# Minibinder replacements along the edge of a UspA domain

The binder covered a strand of its target, a UspA domain-containing protein, along with the loops at either end and a neighbouring hydrophobic patch formed largely by a helix and the target's N-terminus. In the starting model, the first strand of this 67-residue minibinder paired with the target strand through backbone hydrogen bonds, while its helix lay over the patch. All structures and binding outcomes described here were computed predictions, not measurements.

Target sequence: MLFDKILVILGDSSHDDVLAEEMGDLVRSSRGSLIAIRPKIISRNFPEDASINDLNIQADEQLRNFAKNSKLKEGRRLKLENPQSRDLNSVISSFLIQESPDLLVIPFELIFNKRNQKVLLSQNRIEDILLGNRCSLLIWKHQKNI

Starting binder sequence: DIEEDDLFLDYMIVAMPGGRKLDIEVYYSEKKKELKLKVYSDGDDDSEEKKRTVKRVVRFVKKLLKL

This is the structural model for those sequences.
């Protein structure tokens, strides 16, 4: 299999369900492993360790839904994380170092939605970050099912 | 290969170490009831290594999409 250890970044979109299903099917058929993270990005107006109840609940629900749709049990094949940070790029860089995945999967909307206060860097900047980590990048824009 | 009435479904970018990048468009053919891929590779080349890499990535994407 081309990719054995896959890191998936979850966003705020309904695309997470499709992503979970497809990645789960892939991992089951391939003996790979999957790490899904749902970053809790907080404003600089809050302390870095602030506990924001709505954000915590949303992140936990998104991870539970991801695990359900993937049909994987948390364990060797599936890790779920909801790290908190002021900066999404710091979260991604940290997990690239910590987990050393072969593939990073990012929904297109997290990279190309610059109106959002949780704006990611451009595709080129993400690619530059990956260059030093020997990790491939998949940016996926899923339209609706027919 | 892609026809006018094929429905555009998905777009993927796969970027790999060493600066290789593929753009992949996923279409659905109502006539054939099947998915079709249109693949764009950066650079122009026909080296055997590049062809193998493109093939491996396309195979991965097909497996991911259950083709």
């Amino acid at each position: 299999m081309l990719f054995d250890k896959i890191l998936v970044i979850l966003g705020d979109s309904s695309h997470d369900d499709v992503l979970a299903e497809e990645m789960g099917d892939l991992v089951r058929s391939s003996r790979g492993s999957l790490i899904a993270i749902r970053p809790k990005i907080i404003s600089r107006n809050f302390p870095e360790d602030a506990s924001i109840n709505d954000l915590n609940i949303q992140a936990d629900e998104q991870l539970r839904n991801f695990a359900k749709n993937s049909k994987l049990k948390e364990g060797r094949r599936l890790k779920l994380e909801n790290p908190q940070s002021r900066d999404l790029n710091s979260v991604i860089s940290s997990f690239l170092i910590q987990e050393s995945p072969d593939l990073l999967v990012i929904p297109f909307e997290l990279i190309f939605n610059k109106r959002n206060q949780k704006v990611l860097l451009s595709q080129n900047r993400i690619e530059d970050i990956l260059l030093g980590n020997r990790c491939s990048l998949l940016i996926w824009k899923h339209q609706k099912n027919i | 290969d892609i026809e006018e009435d094929d429905l555009f479904l998905d777009y993927m970018i796969v970027a790999m170490p060493g600066g290789r990048k593929l753009d992949i468009e996923v279409y659905y053919s109502e006539k054939k009831k099947e998915l079709k891929l249109k693949v764009y590779s950066d650079g122009d080349d026909d080296s055997e290594e590049k062809k193998r890499t493109v093939k491996r990535v396309v195979r991965f994407v097909k497996k991911l999409l259950k083709l």

Each mutant was made from the working design, meaning the best design up to that point, and was compared with it. Replacements always refer to the binder.

## The middle of the paired strand

L9S, in the binder's first strand, came out ahead in the prediction and became the working design. Leu9 had paired its backbone with target Gln143 and rested against target Ile146, whereas Ser9 only grazed target Lys141. The binder shifted, and its Tyr11 now paired with target Ile139. The gain may have come from this new alignment of the strands more than from serine itself.

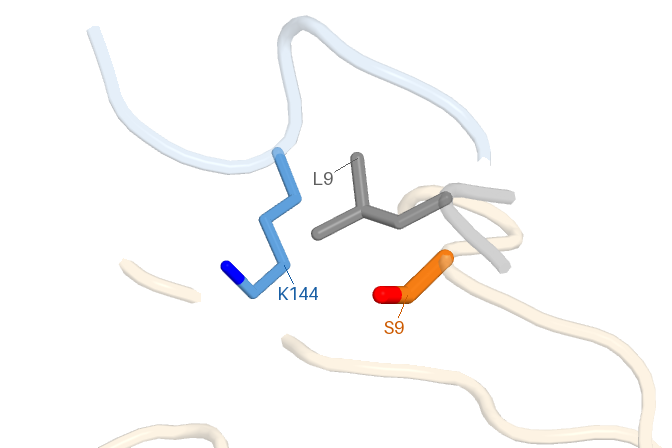
L9S near target Lys144, with the old binder laid onto the new pose, the old side chain in gray, the new one in orange and the target in blue. In every panel, a dashed line is a polar contact in that particular model; the text goes by what most predictions agree on, which may be fewer bonds.

The neighbouring replacement D10M also came out ahead and was kept. Asp10 had lain against target Leu138 and Trp140 and hydrogen-bonded to the backbone of target Lys141. Met10 retained only the Leu138 contact, but a nonpolar side chain probably suited that greasy spot better than a carboxylate, which is costly to withdraw from water.

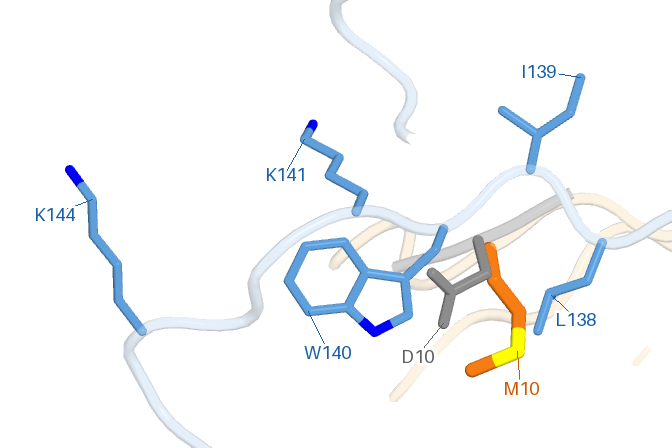
D10M with target Leu138, Trp140 and Lys141.

With A15F, at the end of the strand, the mutant fell behind. Phe15 kept the backbone hydrogen bond to target Ser136 and exchanged alanine's contact with target Arg134 for packing against Leu130, Leu131, Cys135 and Ser136. Touching more of the target did not help, perhaps because the ring fitted awkwardly.

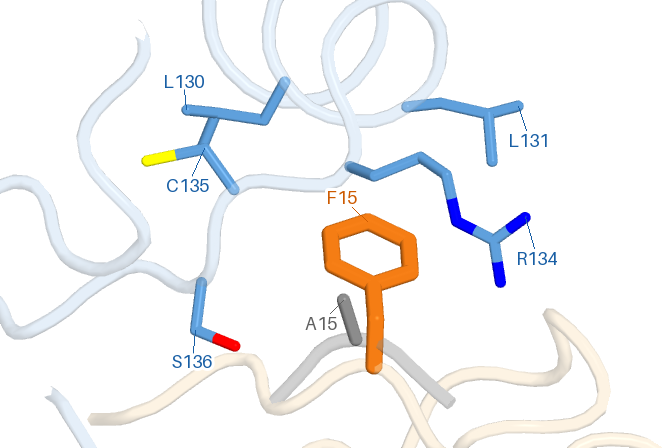
A15F among target Leu130, Leu131, Arg134, Cys135 and Ser136.

M12K came out far behind in the prediction. Met12 had sat against target Phe3 and Leu138, and with lysine there the binder could no longer be placed reliably. The two side chains are similar in length, so the likely problem was a charge introduced into a hydrophobic site.

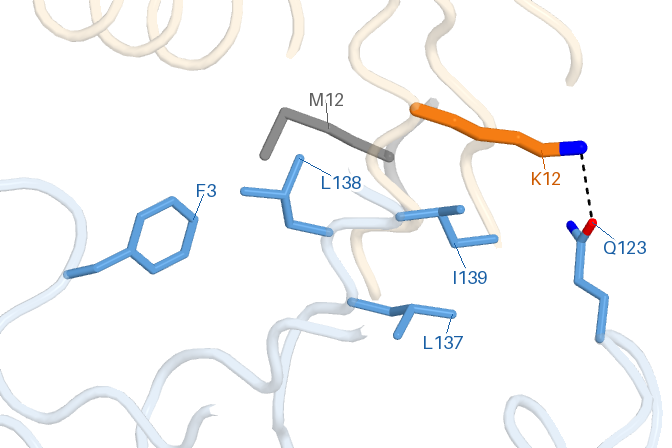
M12K with target Phe3, Leu137, Leu138 and Ile139.

## Side chains of the first and second strands

Y28W, in the binder's second strand, finished behind the working design. Tyr28 had leaned on target Ile146, while tryptophan found no lasting contact. The larger ring may have been harder to accommodate there.

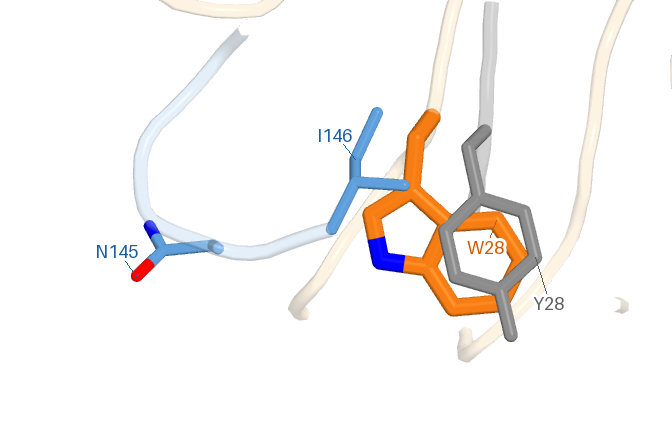
Y28W beside target Asn145 and Ile146.

Back on the first strand, Y11E came out behind. Like tyrosine, Glu11 paired with and packed against target Ile139. It added a hydrogen bond to target Gln123, and binder Phe8 reached target Trp140. These contacts did not explain the setback, although a charge beside isoleucine could have carried a cost.

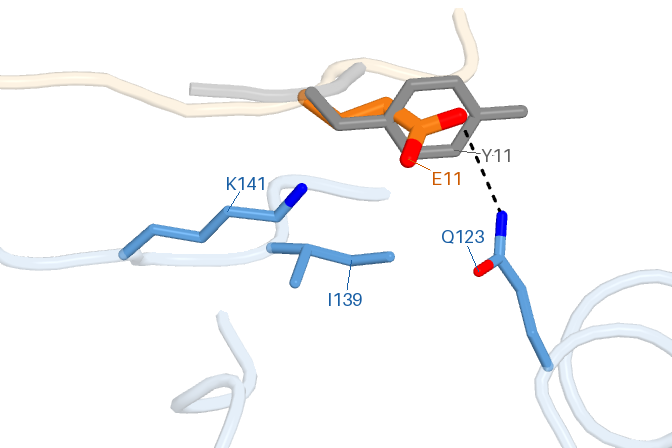
Y11E with target Gln123, Ile139 and Lys141.

Y28L came out about level and was not adopted. Leu28 gave up the tyrosine's contact with target Ile146 and only brushed target Gln143, while binder Leu65 and Lys66 picked up target Trp140 and Glu22, respectively. The Ile146 contact thus looked dispensable, and its loss alone was unlikely to explain the tryptophan result.

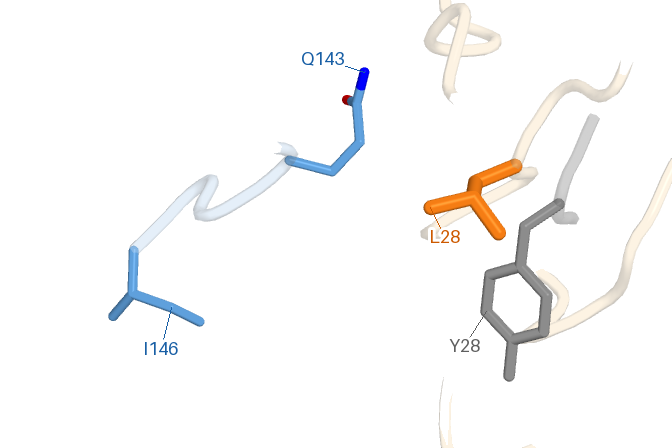
Y28L near target Gln143 and Ile146.

The prediction was essentially unchanged by L7I, so Leu7 stayed. Either isomer, early in the first strand, made only glancing contact with target Gln143. A new hydrogen bond between binder Glu30 and target Asn145 brought no evident benefit.

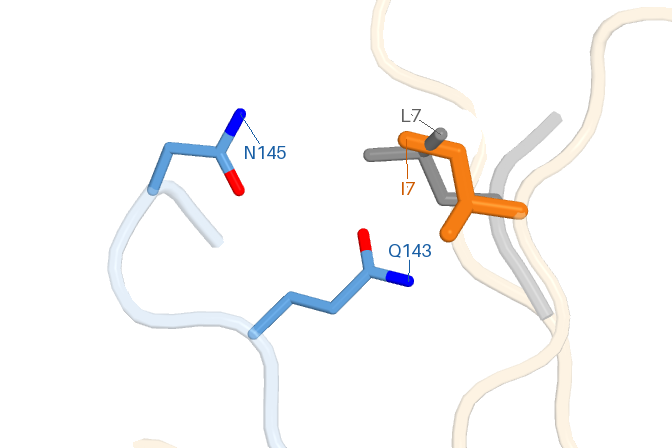
L7I near target Gln143 and Asn145.

I13V likewise finished level and was set aside. Valine preserved isoleucine's backbone pairing and packing with target Leu137 but no longer reached target Glu127, and binder Lys63 lost its hydrogen bond to target Ser29. Both side chains are beta-branched and suit strands, which may have mattered more than their length.

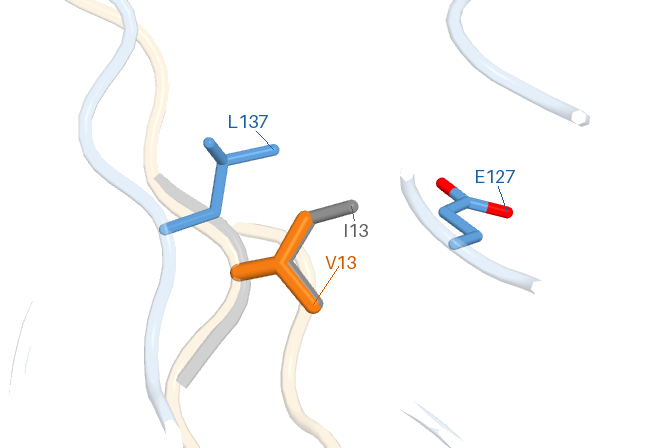
I13V with target Glu127 and Leu137.

M10W came out neither ahead nor behind, and Met10 remained. Beyond methionine's contact with target Leu138, tryptophan touched target Trp140 and Lys141, and both it and binder Phe8 hydrogen-bonded to Lys141. The position appeared to accept hydrophobic residues of different sizes without rewarding extra bulk.

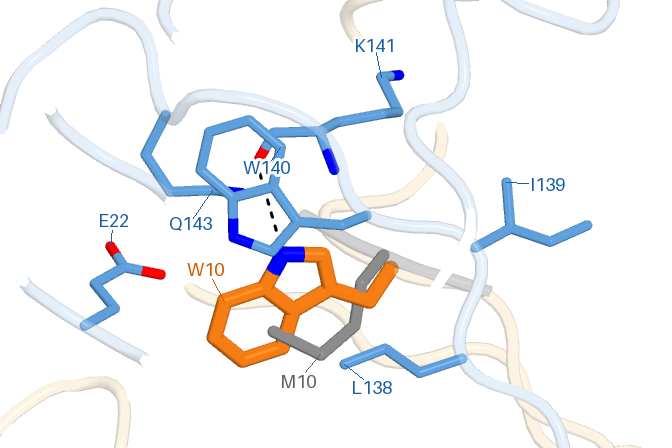
M10W with target Leu138, Trp140 and Lys141.

## The ends of the paired strand

A15G put the mutant behind in the prediction. The backbone hydrogen bond to target Ser136 survived, but contact with target Arg134 disappeared along with the methyl group. Binder Leu64 and Leu65 gained contact with target Trp140 without making up the difference. Lost packing and glycine's flexibility were both plausible causes.

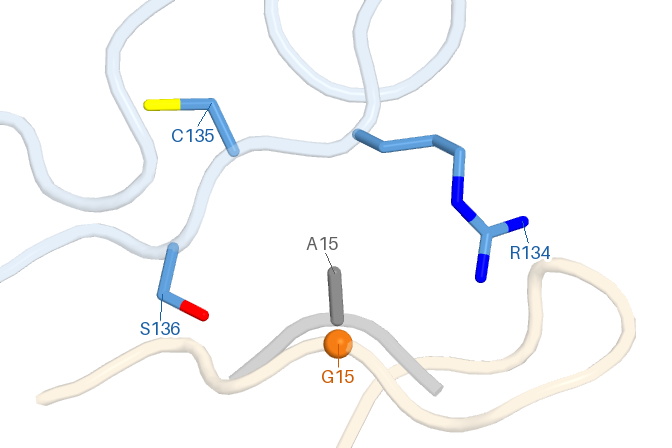
A15G beside target Arg134, Cys135 and Ser136.

F8Y+G18P+R56M, spanning the first strand, a loop and the helix, came out behind. Phe8 had packed against target Lys141 and made a backbone hydrogen bond to target Gln143; Tyr8 lay against target His142 instead. Binder position 18 had no stable target contact before or after, and Met56 touched target Leu2 as arginine had. Position 8 changed most visibly, but no single replacement could be blamed.

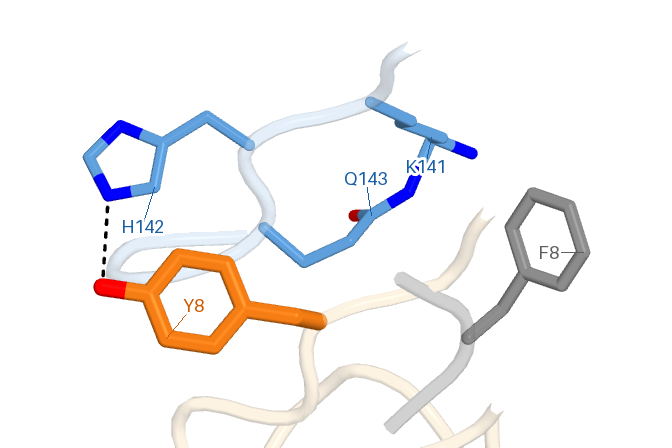
F8Y with target Lys141, His142 and Gln143, the old binder laid onto the new pose.

S9L+A15P moved ahead in the prediction, and both replacements were carried forward. Where Ser9 had engaged target Gln143, the restored leucine paired its backbone with target Lys141 and His142 and packed against His142 and Ile146. Pro15 lacked alanine's hydrogen bond but nestled against target Arg134, Cys135 and Ser136, possibly stiffening the strand's end. The two contributions were not separated, though leucine's return suggested that serine had not been essential.

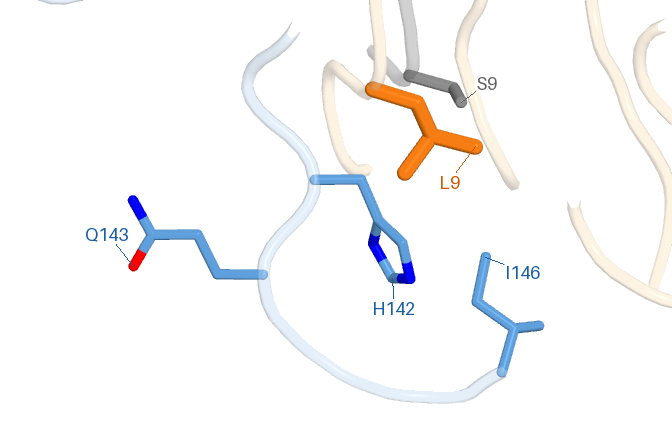
S9L with target His142, Gln143 and Ile146.

F8M+L9K+P15A trailed this new working design. Phe8 had packed against target Phe108 and Lys141, whereas Met8 scarcely reached the latter. Lys9 traded leucine's backbone pairing and packing for a hydrogen bond and contact with target Gln143, and Ala15 resumed its earlier contacts. The binder also shifted, so disturbance at either end of the strand could have been responsible.

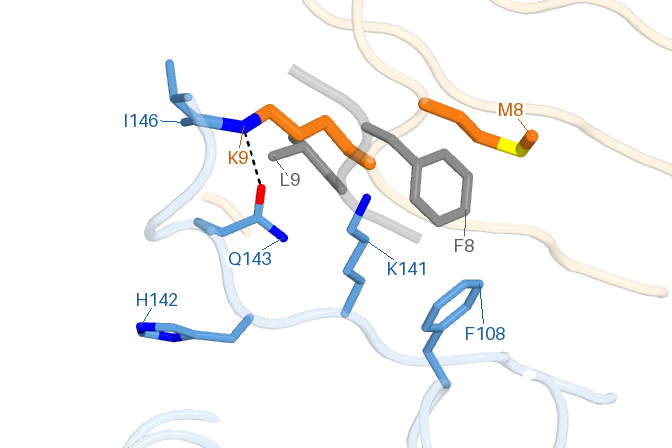
L9K and F8M with target Phe108, Lys141, His142, Gln143 and Ile146.

## The helix and the strands beside it

M12F+G19V+L64R landed far behind in the prediction. Phe12 touched target Leu138 as methionine had, and Val19, in the second strand, lost glycine's faint contact with target Leu131. In the helix, Arg64 kept leucine's contacts with target Glu22 and Trp140 and added a salt bridge to Glu22. The contacts hardly accounted for so large a drop; crowding at position 12 or a partly buried charge at 64 might have contributed.

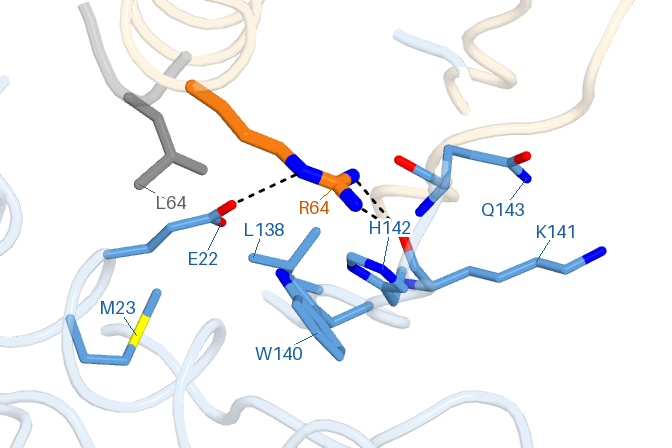
L64R with target Glu22, Met23 and Trp140.

Y28I+L64K came out behind as well. Ile28 only skimmed target Ile146, where tyrosine had packed. Lys64 formed a salt bridge with target Glu22 but lost leucine's packing, including that against target Trp140, and binder Leu9 lost its pairing with target Lys141. The result was consistent with a hydrophobic preference at position 64, though that position was never changed alone.

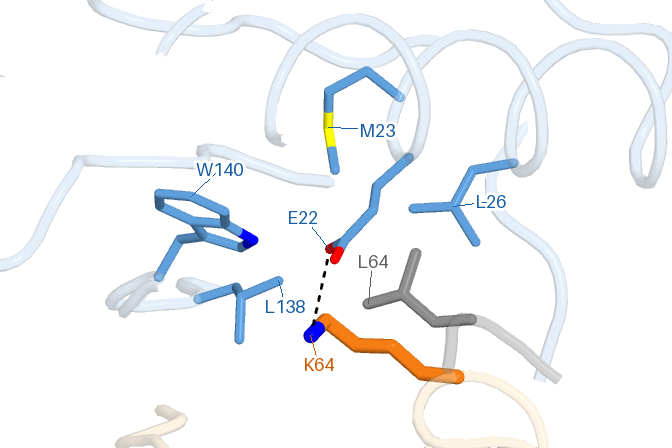
L64K with target Glu22, Met23, Leu26 and Trp140.

The prediction placed D5T+Y11A+F60W ahead, and it became the working design. Binder loop position 5 made no steady target contact in either form. Ala11 kept the backbone pairing with target Ile139 while giving up tyrosine's packing. Trp60 retained phenylalanine's contacts with target Phe3, Leu26 and Leu138 and extended to target Leu2 and Leu103, and binder Met12 regained contact with target Phe3. Fuller coverage of the hydrophobic patch was a plausible explanation, but no mutant isolated F60W.

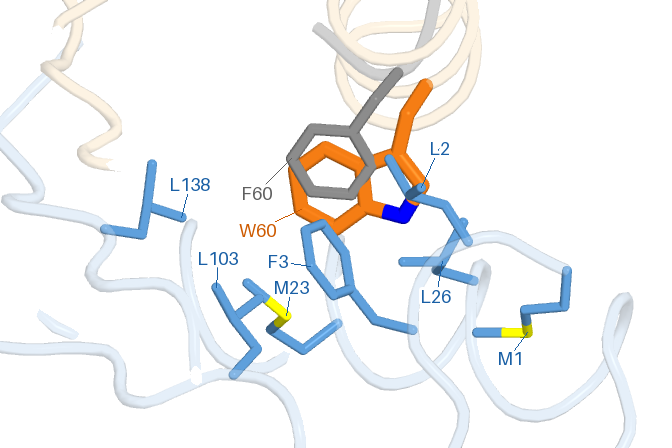
F60W among target Leu2, Phe3, Leu26, Leu103 and Leu138.

A11P+M12W+K63Y fell far behind. Pro11 added packing against target Ile139, Trp12 kept methionine's partners, and Tyr63 supplemented lysine's contact at target Leu26 with hydrogen bonds to target Ser29 and the Asp25 backbone. However, binder Phe8 lost target Phe108 and Lys141, and binder Leu9 again lost its pairing with Lys141. A mid-strand proline or a bulky residue at 12 could have distorted the strand, though the effects were inseparable.

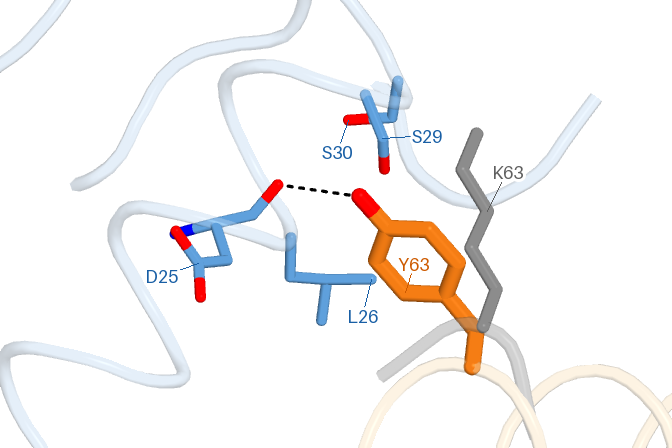
K63Y with target Asp25, Leu26, Ser29 and Ser30.

A11V came out level with the working design, which kept Ala11. Valine maintained the backbone hydrogen bond with target Ile139 and added side-chain packing against it. That extra packing apparently counted for little.

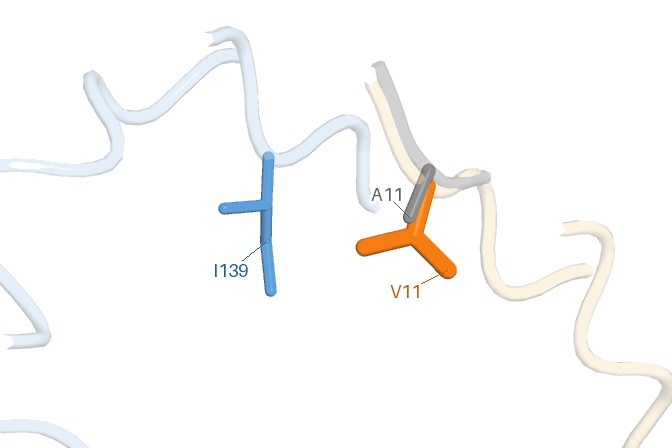
A11V beside target Ile139.

## The whole interface

The best design overall came from the D5T+Y11A+F60W mutant. Relative to the start it carried D5T+D10M+Y11A+A15P+F60W, position 9 having returned to leucine. It came out far ahead of the starting design in the prediction, with a confidently modelled interface.

Final binder sequence: DIEETDLFLMAMIVPMPGGRKLDIEVYYSEKKKELKLKVYSDGDDDSEEKKRTVKRVVRWVKKLLKL

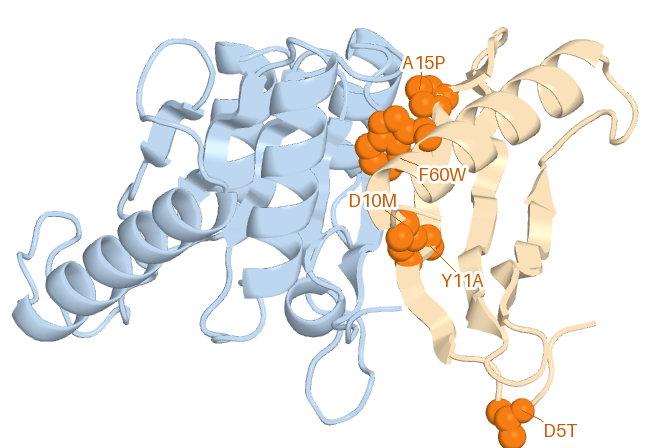
The final complex, with the target in pale blue, the binder in pale orange and the side chains that differ from the start as orange spheres.

## What the target surface favored

The predictions favored a binder strand paired along the target's edge, with binder Leu9, Ala11 and Ile13 hydrogen-bonded through the backbone to target Lys141, Ile139 and Leu137, respectively. Alanine or valine sufficed at position 11, and isoleucine or valine at 13. Between them, positions 10 and 12 favored nonpolar side chains over target Leu138: methionine or tryptophan at 10, and methionine at 12. At the strand's ends, the best design set Phe8 against target Phe108 and Lys141, and a compact Pro15 against target Arg134 to Ser136.

On the binder helix, the favored arrangement had a large aromatic residue, Trp60, covering the patch around target Phe3 and Leu26, with hydrophobic Leu64 against target Met23, Leu26 and Trp140. The support for positions 8, 60 and 64, and for proline at 15, came only from combined replacements.

The predictions disfavored aspartate at binder position 10, glutamate at 11 and especially lysine at 12, as well as glycine or phenylalanine at 15 and tryptophan at 28. Less certainly, they argued against proline at 11, aromatic residues at 12 and positive charge at 64. Added hydrogen bonds or salt bridges did not reliably put a mutant ahead; the favored design combined backbone pairing with well-fitted hydrophobic side chains.